Researcher: The target is a putative HicB family RNase H-like nuclease from Bacillota: MRALMEKNLEYYLGLEYTMVIRHVMEDTGNYYYGKYVELEGCQSTADTIEELIKNLEEVKQDHIEIKLEFGDPIPEPRELPSGNIMLRMPKTLHRDLIDNAEREGVSLNQYILYKLSGKAK

The starting minibinder is: MSTEELRRLARRALAYAQVFGRSAIKALRDRDKRGEYAAIAERVIERMERLIEEGTDEGYREVEEIALRLQEAIDDPDRVIDVFIELAAEQ

Folding the sequences together gives this model.
Amino acid sequence: MRALMEKNLEYYLGLEYTMVIRHVMEDTGNYYYGKYVELEGCQSTADTIEELIKNLEEVKQDHIEIKLEFGDPIPEPRELPSGNIMLRMPKTLHRDLIDNAEREGVSLNQYILYKLSGKAK
Amino acid sequence: MSTEELRRLARRALAYAQVFGRSAIKALRDRDKRGEYAAIAERVIERMERLIEEGTDEGYREVEEIALRLQEAIDDPDRVIDVFIELAAEQ
Repeated sequence: MRALMEKNLEYYLGLEYTMVIRHVMEDTGNYYYGKYVELEGCQSTADTIEELIKNLEEVKQDHIEIKLEFGDPIPEPRELPSGNIMLRMPKTLHRDLIDNAEREGVSLNQYILYKLSGKAK
Repeated sequence: MSTEELRRLARRALAYAQVFGRSAIKALRDRDKRGEYAAIAERVIERMERLIEEGTDEGYREVEEIALRLQEAIDDPDRVIDVFIELAAEQ
């Protein structure tokens, strides 16, 4: 029996949100600007990347806490899909793919990937 | 919509405005050296607090409208500060 998972502050703080950082160069001095792409308005600045990361973690916590307080949806970082799919196709297409893969000396899977990438031998 | 539901939405709008305002000001570090943007944002926040305290449906709706304007600007710190400035000038 699987335990029910509860999505609380610790759950969201442990997710791998996408941090983007820019080095900003201005006449008054250089600094770093950063944000979490999936969390609207979750942004900050600092003089070092280390300080920026600490600032962004504080801002992230604030944003998540307010959403939890009011029961609002919290975006989660997008995970890559498994890469596994199940396809249903006409029998004639299936035969053609098998025949072509054999003709090229590759597996059916390799041939399909090659055709989907838009490249043919 | 009930007055109690309007009040709940207004309190939510105030909380978001505080969090978004702080984030935007942190992102404009070099442009707020004297705390002027922070002071403008605080005046708008105080206005929202007063509207909620008055307890009228009209006040609650005004708080929600302020939050919607801030939400539309949320990913552009310059735009968020401009909205606060506009709001402060509308009193």

Where do they meet?

Modeller: Binder helix 1 lies along a target helix bearing D62, H63, I66, K67 and F70, next to loop residue D72. The binder also reaches the target's E40–G41 loop and Q43–T45 strand. All structures and effects here are computed predictions, not measurements.

Researcher: With the starting design as the baseline, estimate what A24->E, K26->Q and A27->K do to binding.

Modeller: They likely impair it. The pose shifts, position 26 loses its hydrogen bond to target T45, and position 27 leaves target Y33 and Q43 for T45. Larger side chains may fit poorly along this strand.

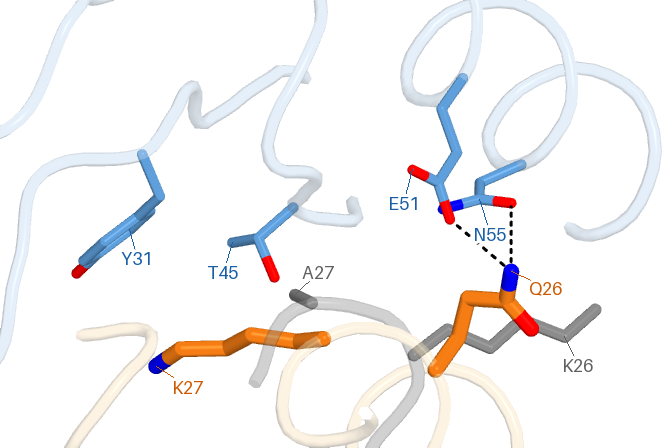
A27->K and K26->Q near target Y31 and T45, with the old binder laid onto the new pose, old side chains gray, new ones orange and target residues blue. Here and below, any dashes link polar atoms that lie close in one sampled model; only those that persist from model to model count as bonds in the text.

Researcher: What's the verdict on A15->R, Y16->F and A27->V?

Modeller: Unfavourable, with weaker predicted binding. R15 pairs with target E69 and V27 covers more strand, but position 15 leaves target F70, and position 16 loses target I66, K67 and D72. The losses seem to outweigh the gains.

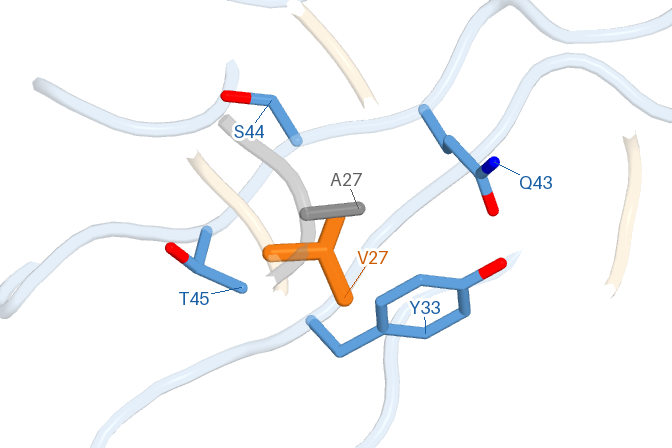
A27->V beside target Y33, Q43, S44 and T45.

Researcher: Is the binder worse than the baseline after R12->W and P77->E?

Modeller: Yes, it is predicted to bind far worse. R12 normally rests on target F70 and pairs with D72, while P77 touches target Q43. Tryptophan cannot make that salt bridge, but the variant's placement is too uncertain to show new contacts.

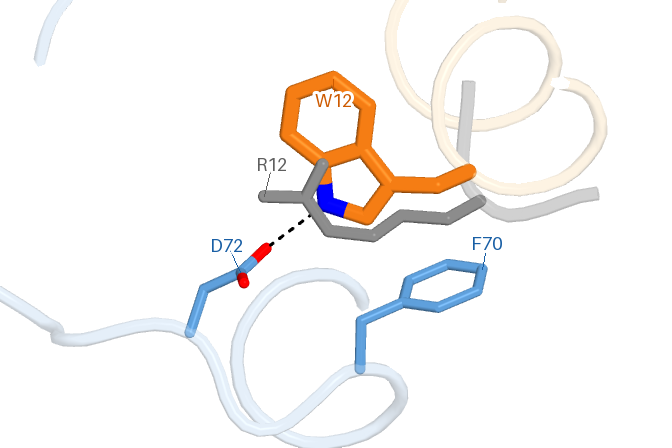
R12->W beside target F70 and D72.

Researcher: Estimate the effect of R12->V, A15->W and A27->S.

Modeller: They likely impair binding severely. Arginine's charge goes, and a large ring replaces the alanine against target I66 and F70. No reliable pose emerges, so the cause stays open.

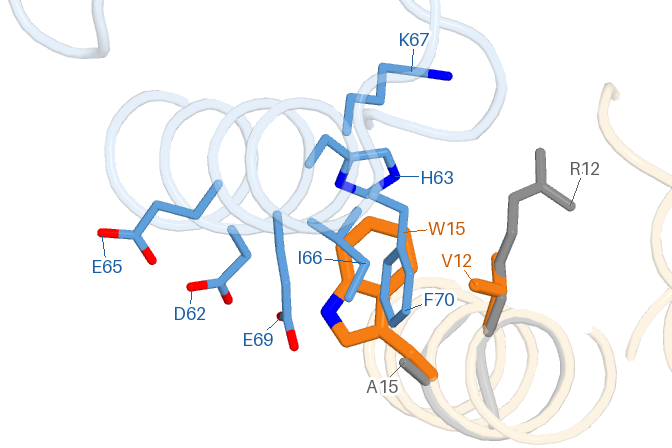
A15->W and R12->V, laid onto the baseline pose, near target I66, E69 and F70.

Researcher: What's the verdict on R12->G, S23->V and Q71->N?

Modeller: Very unfavourable for predicted binding, again without a dependable pose. In the baseline, S23 skims target G41 and Q43, and Q71 hydrogen-bonds to target E40. All three poorly placed variants lack R12, which suggests it anchors the helix.

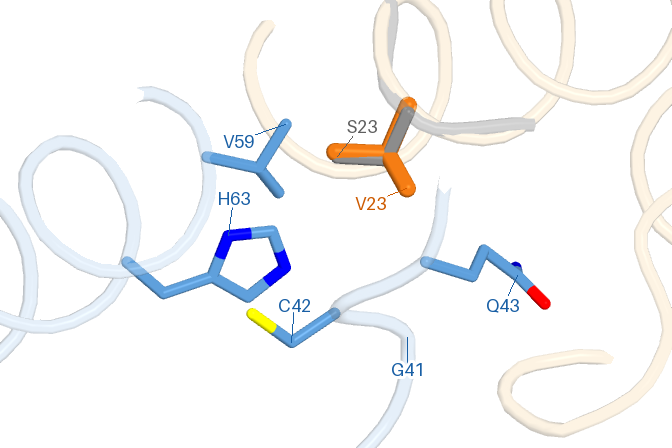
S23->V, laid onto the baseline pose, near target G41, Q43, V59 and H63.

Researcher: Do F20->W and R22->K make a worse binder?

Modeller: No, it is predicted to bind better, and becomes the baseline. K22 keeps the salt bridge to target D62, and binder K26 gains one to target E58. W20 only grazes target E40 and H63, where phenylalanine packed on H63, so the contacts explain little.

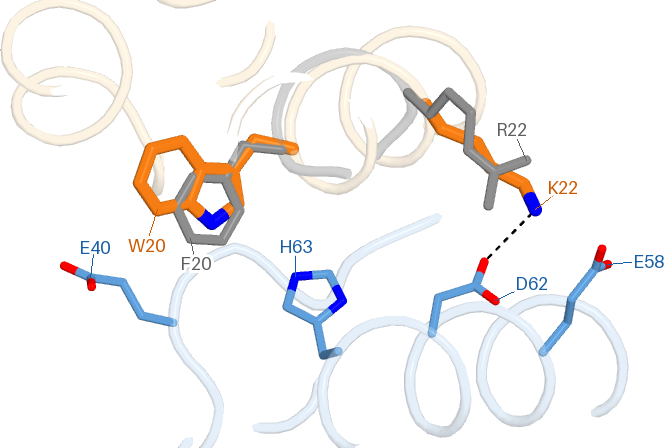
F20->W and R22->K near target E40, E58, D62 and H63.

Researcher: Estimate how R11->L, R29->S and D75->N affect binding.

Modeller: They likely improve it, and all carry forward. L11, like the arginine, only brushes target F70. S29 gives up a salt bridge to target D47, but N75 removes a negative charge beside target E40, plausibly easing repulsion. Binder K26 gains a backbone-to-backbone hydrogen bond with target T45, and binder R31 engages target Y31 and T45.

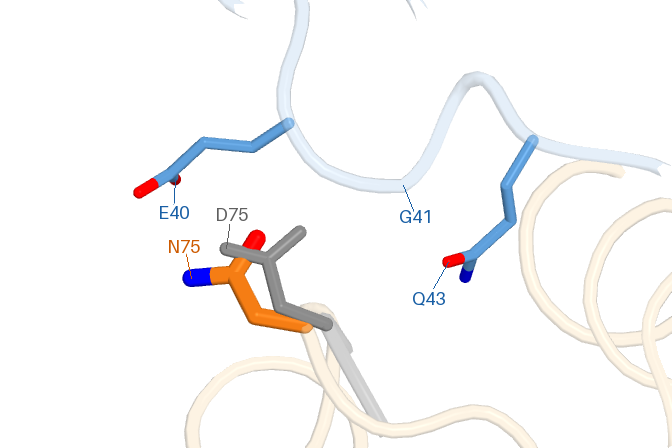
D75->N beside target E40, G41 and Q43.

Researcher: What's the verdict on Y16->N, K22->L and L28->I?

Modeller: Unfavourable, with much weaker predicted binding. Tyrosine packs against target I66, K67 and D72 and hydrogen-bonds to D72, whereas the short asparagine scarcely reaches I66. L22 also forfeits the salt bridge to target D62. Position 28 remains marginal.

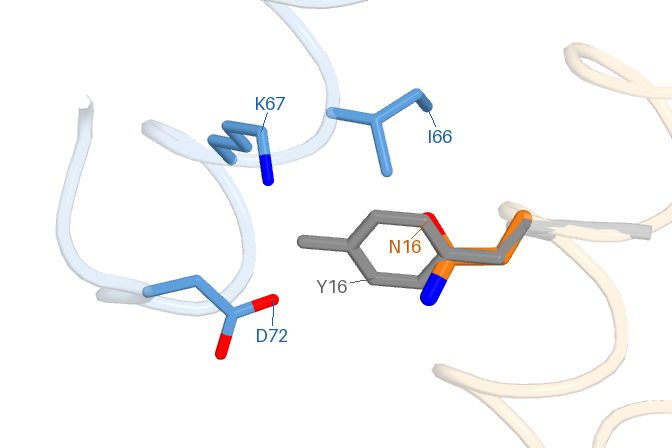
Y16->N beside target I66, K67 and D72.

Researcher: Is the binder worse with Y16->N and R34->E?

Modeller: Yes, far worse in the prediction. The tyrosine's contacts vanish again, and position 34, in helix 2, loses its hydrogen bond to target T45. Two large drops sharing N16 point to the tyrosine, though neither isolates it.

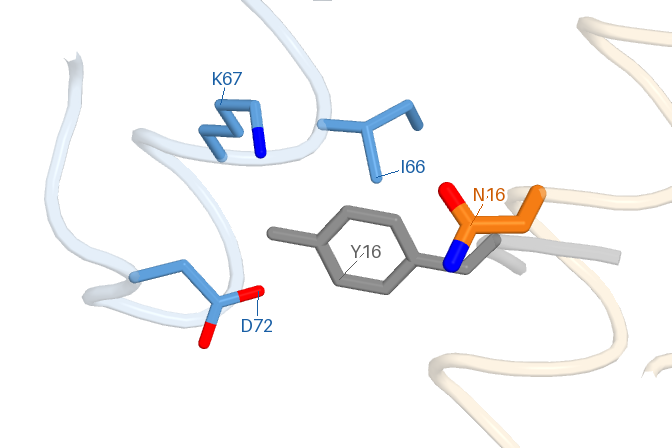
Y16->N near target I66, K67 and D72.

Researcher: Estimate the effect of L11->P, R12->Q and Y16->F.

Modeller: They likely impair binding greatly. Here F16 keeps the packing but lacks the hydroxyl that bonds to target D72, and Q12 offers D72 only a neutral hydrogen bond in place of a salt bridge. Proline may also destabilize helix 1.

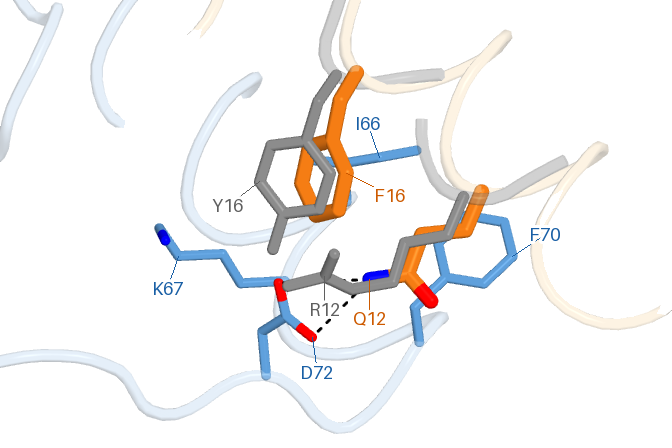
Y16->F and R12->Q beside target I66, K67, F70 and D72.

Researcher: What's the verdict on A15->W, K26->S and P77->I?

Modeller: Strongly unfavourable for predicted binding. W15 adds target E69, I77 adds target Y33, and S26 trades the salt bridge with target E58 for a hydrogen bond to S44. Binder Y16 loses target K67, so the bulky tryptophan may disturb its neighbour, but the contacts hardly explain so large a drop.

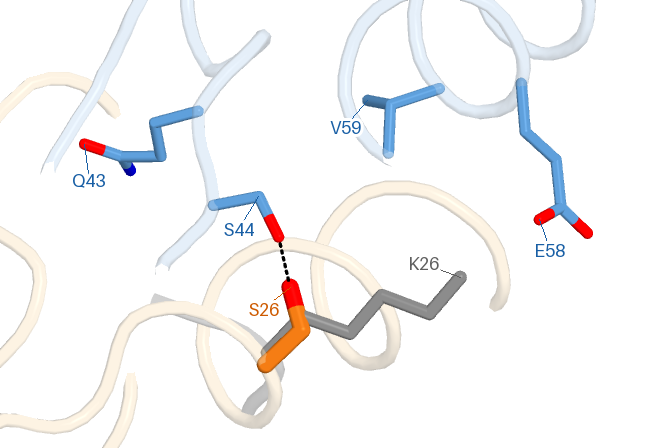
K26->S near target Q43, S44, E58 and V59.

Researcher: Do R8->F, K26->G and L28->S leave a worse binder?

Modeller: No, it is expected to bind better, and becomes the baseline. R8 had no lasting contact, while F8 packs against target F70, plausibly extending the hydrophobic patch. G26 loses the salt bridge to target E58 but keeps the T45 hydrogen bonds, which need only its backbone. Position 28 stays peripheral.

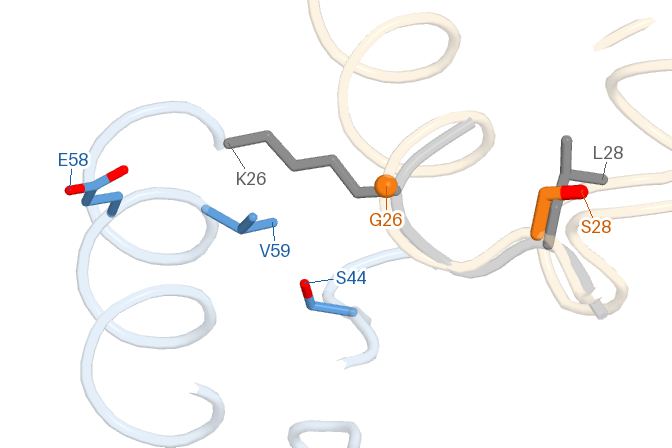
K26->G and L28->S near target S44, E58 and V59.

Researcher: Estimate what A27->L, R31->V and N75->A do.

Modeller: They likely impair binding sharply. Binder R31 packs on target Y31, hydrogen-bonds to T45 and pairs with D47; valine does none of this, the probable main cost. L27 adds target Y33, but A75 loses its light contacts and binder P77 leaves target Q43.

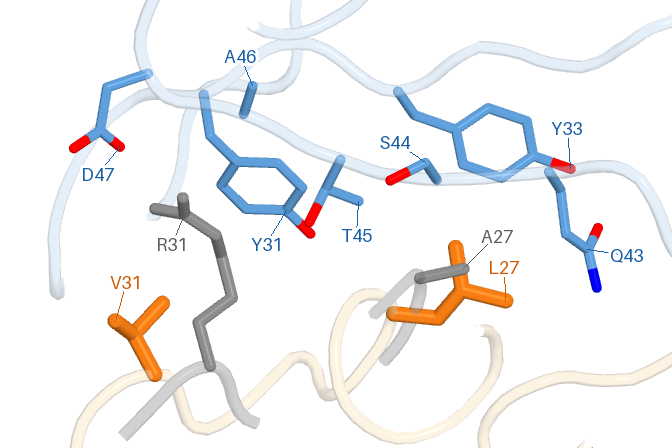
A27->L and R31->V near target Y31, Y33, Q43, T45 and D47.

Researcher: What's the verdict on D32->P, K33->R and R43->A?

Modeller: Neutral, with predicted binding about unchanged, so the baseline stays. These binder positions, in a loop and helix 2, hold no persistent target contact before or after.

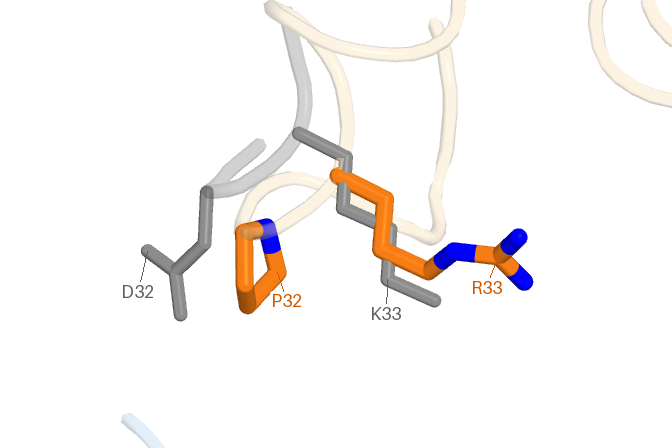
D32->P and K33->R, with no target residue close enough to draw.

Researcher: Is the binder worse after R12->Y, Y16->L and V19->I?

Modeller: Yes, it is predicted to bind worse. L16 hardly reaches target I66. Y12 lacks the salt bridge but packs on target I66, F70 and D72 and hydrogen-bonds to K67 and D72, perhaps partly replacing Y16. I19 keeps valine's contacts with target D62, H63 and I66.

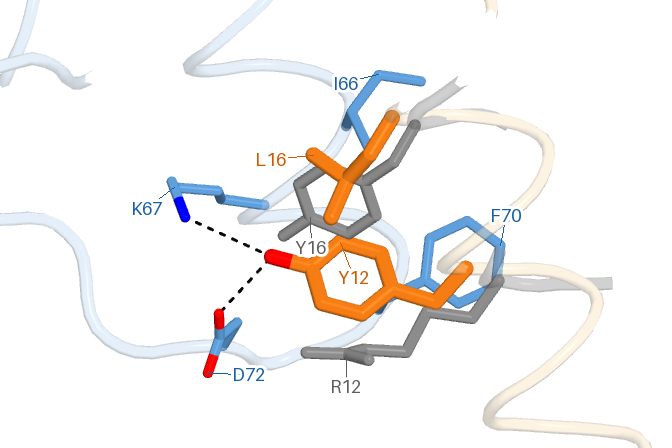
R12->Y and Y16->L beside target I66, K67, F70 and D72.

Researcher: Estimate the effect of D30->N and K33->R.

Modeller: They likely maintain binding, and the baseline stands. Neither loop position engages the target with either side chain, which probably explains the tolerance.

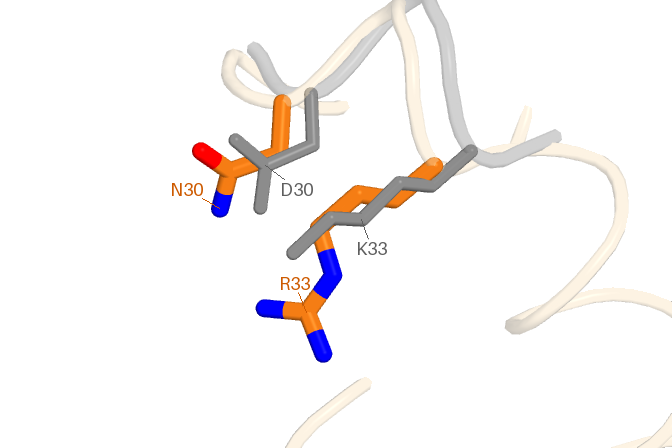
D30->N and K33->R, with no target residue within drawing range.

Researcher: What's the verdict on K22->P and I74->R?

Modeller: Unfavourable, with far weaker predicted binding. P22 loses the salt bridge to target D62 and may distort helix 1. R74, in helix 3, gains a salt bridge to target E40 but gives up isoleucine's packing on G41.

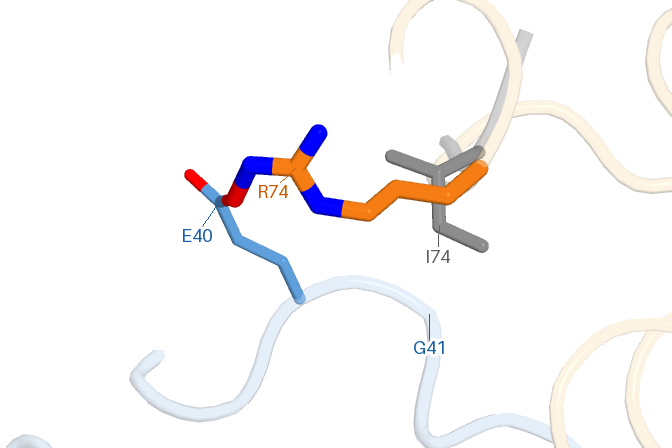
I74->R beside target E40 and G41.

Researcher: Which design is best overall?

Modeller: The one carrying R8->F, R11->L, F20->W, R22->K, K26->G, L28->S, R29->S and D75->N, with a confidently modelled interface and far better predicted binding than the start: MSTEELRFLALRALAYAQVWGKSAIGASSDRDKRGEYAAIAERVIERMERLIEEGTDEGYREVEEIALRLQEAINDPDRVIDVFIELAAEQ

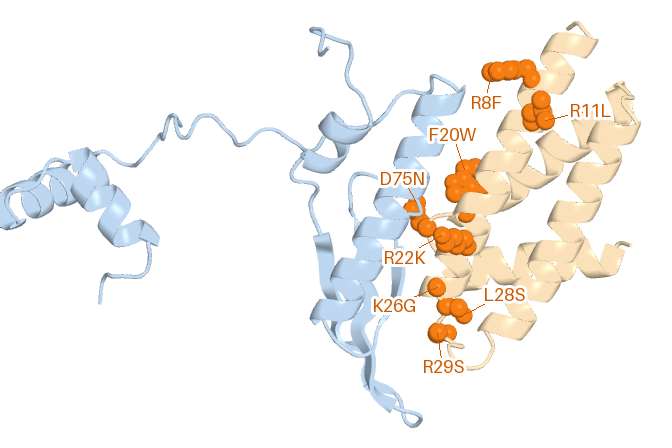
The final complex, with the target pale blue, the binder pale orange and side chains that differ from the start as orange spheres.

Researcher: What does this target want from a binder?

Modeller: Substitutions come in groups, so individual roles are inferred. Along the target helix, the predictions favour binder F8 on F70, a small A15 against I66 and F70, and a hydrophobic V19 against H63 and I66. They favour R12 and Y16 together on target D72, supplying charge and a hydroxyl, and a positive residue at 22 for target D62.

Along the target strand, they favour backbone hydrogen bonds from binder 26 to T45, a small A27, and binder R31 and R34 reaching T45, with R31 also pairing with target D47. Near target E40 and G41, they favour binder I74 and a neutral N75, with P77 on target Q43.

They disfavour replacing R12, Y16 or R31, adding bulk at 15 or 27, and putting proline in helix 1, even when other contacts appear in exchange.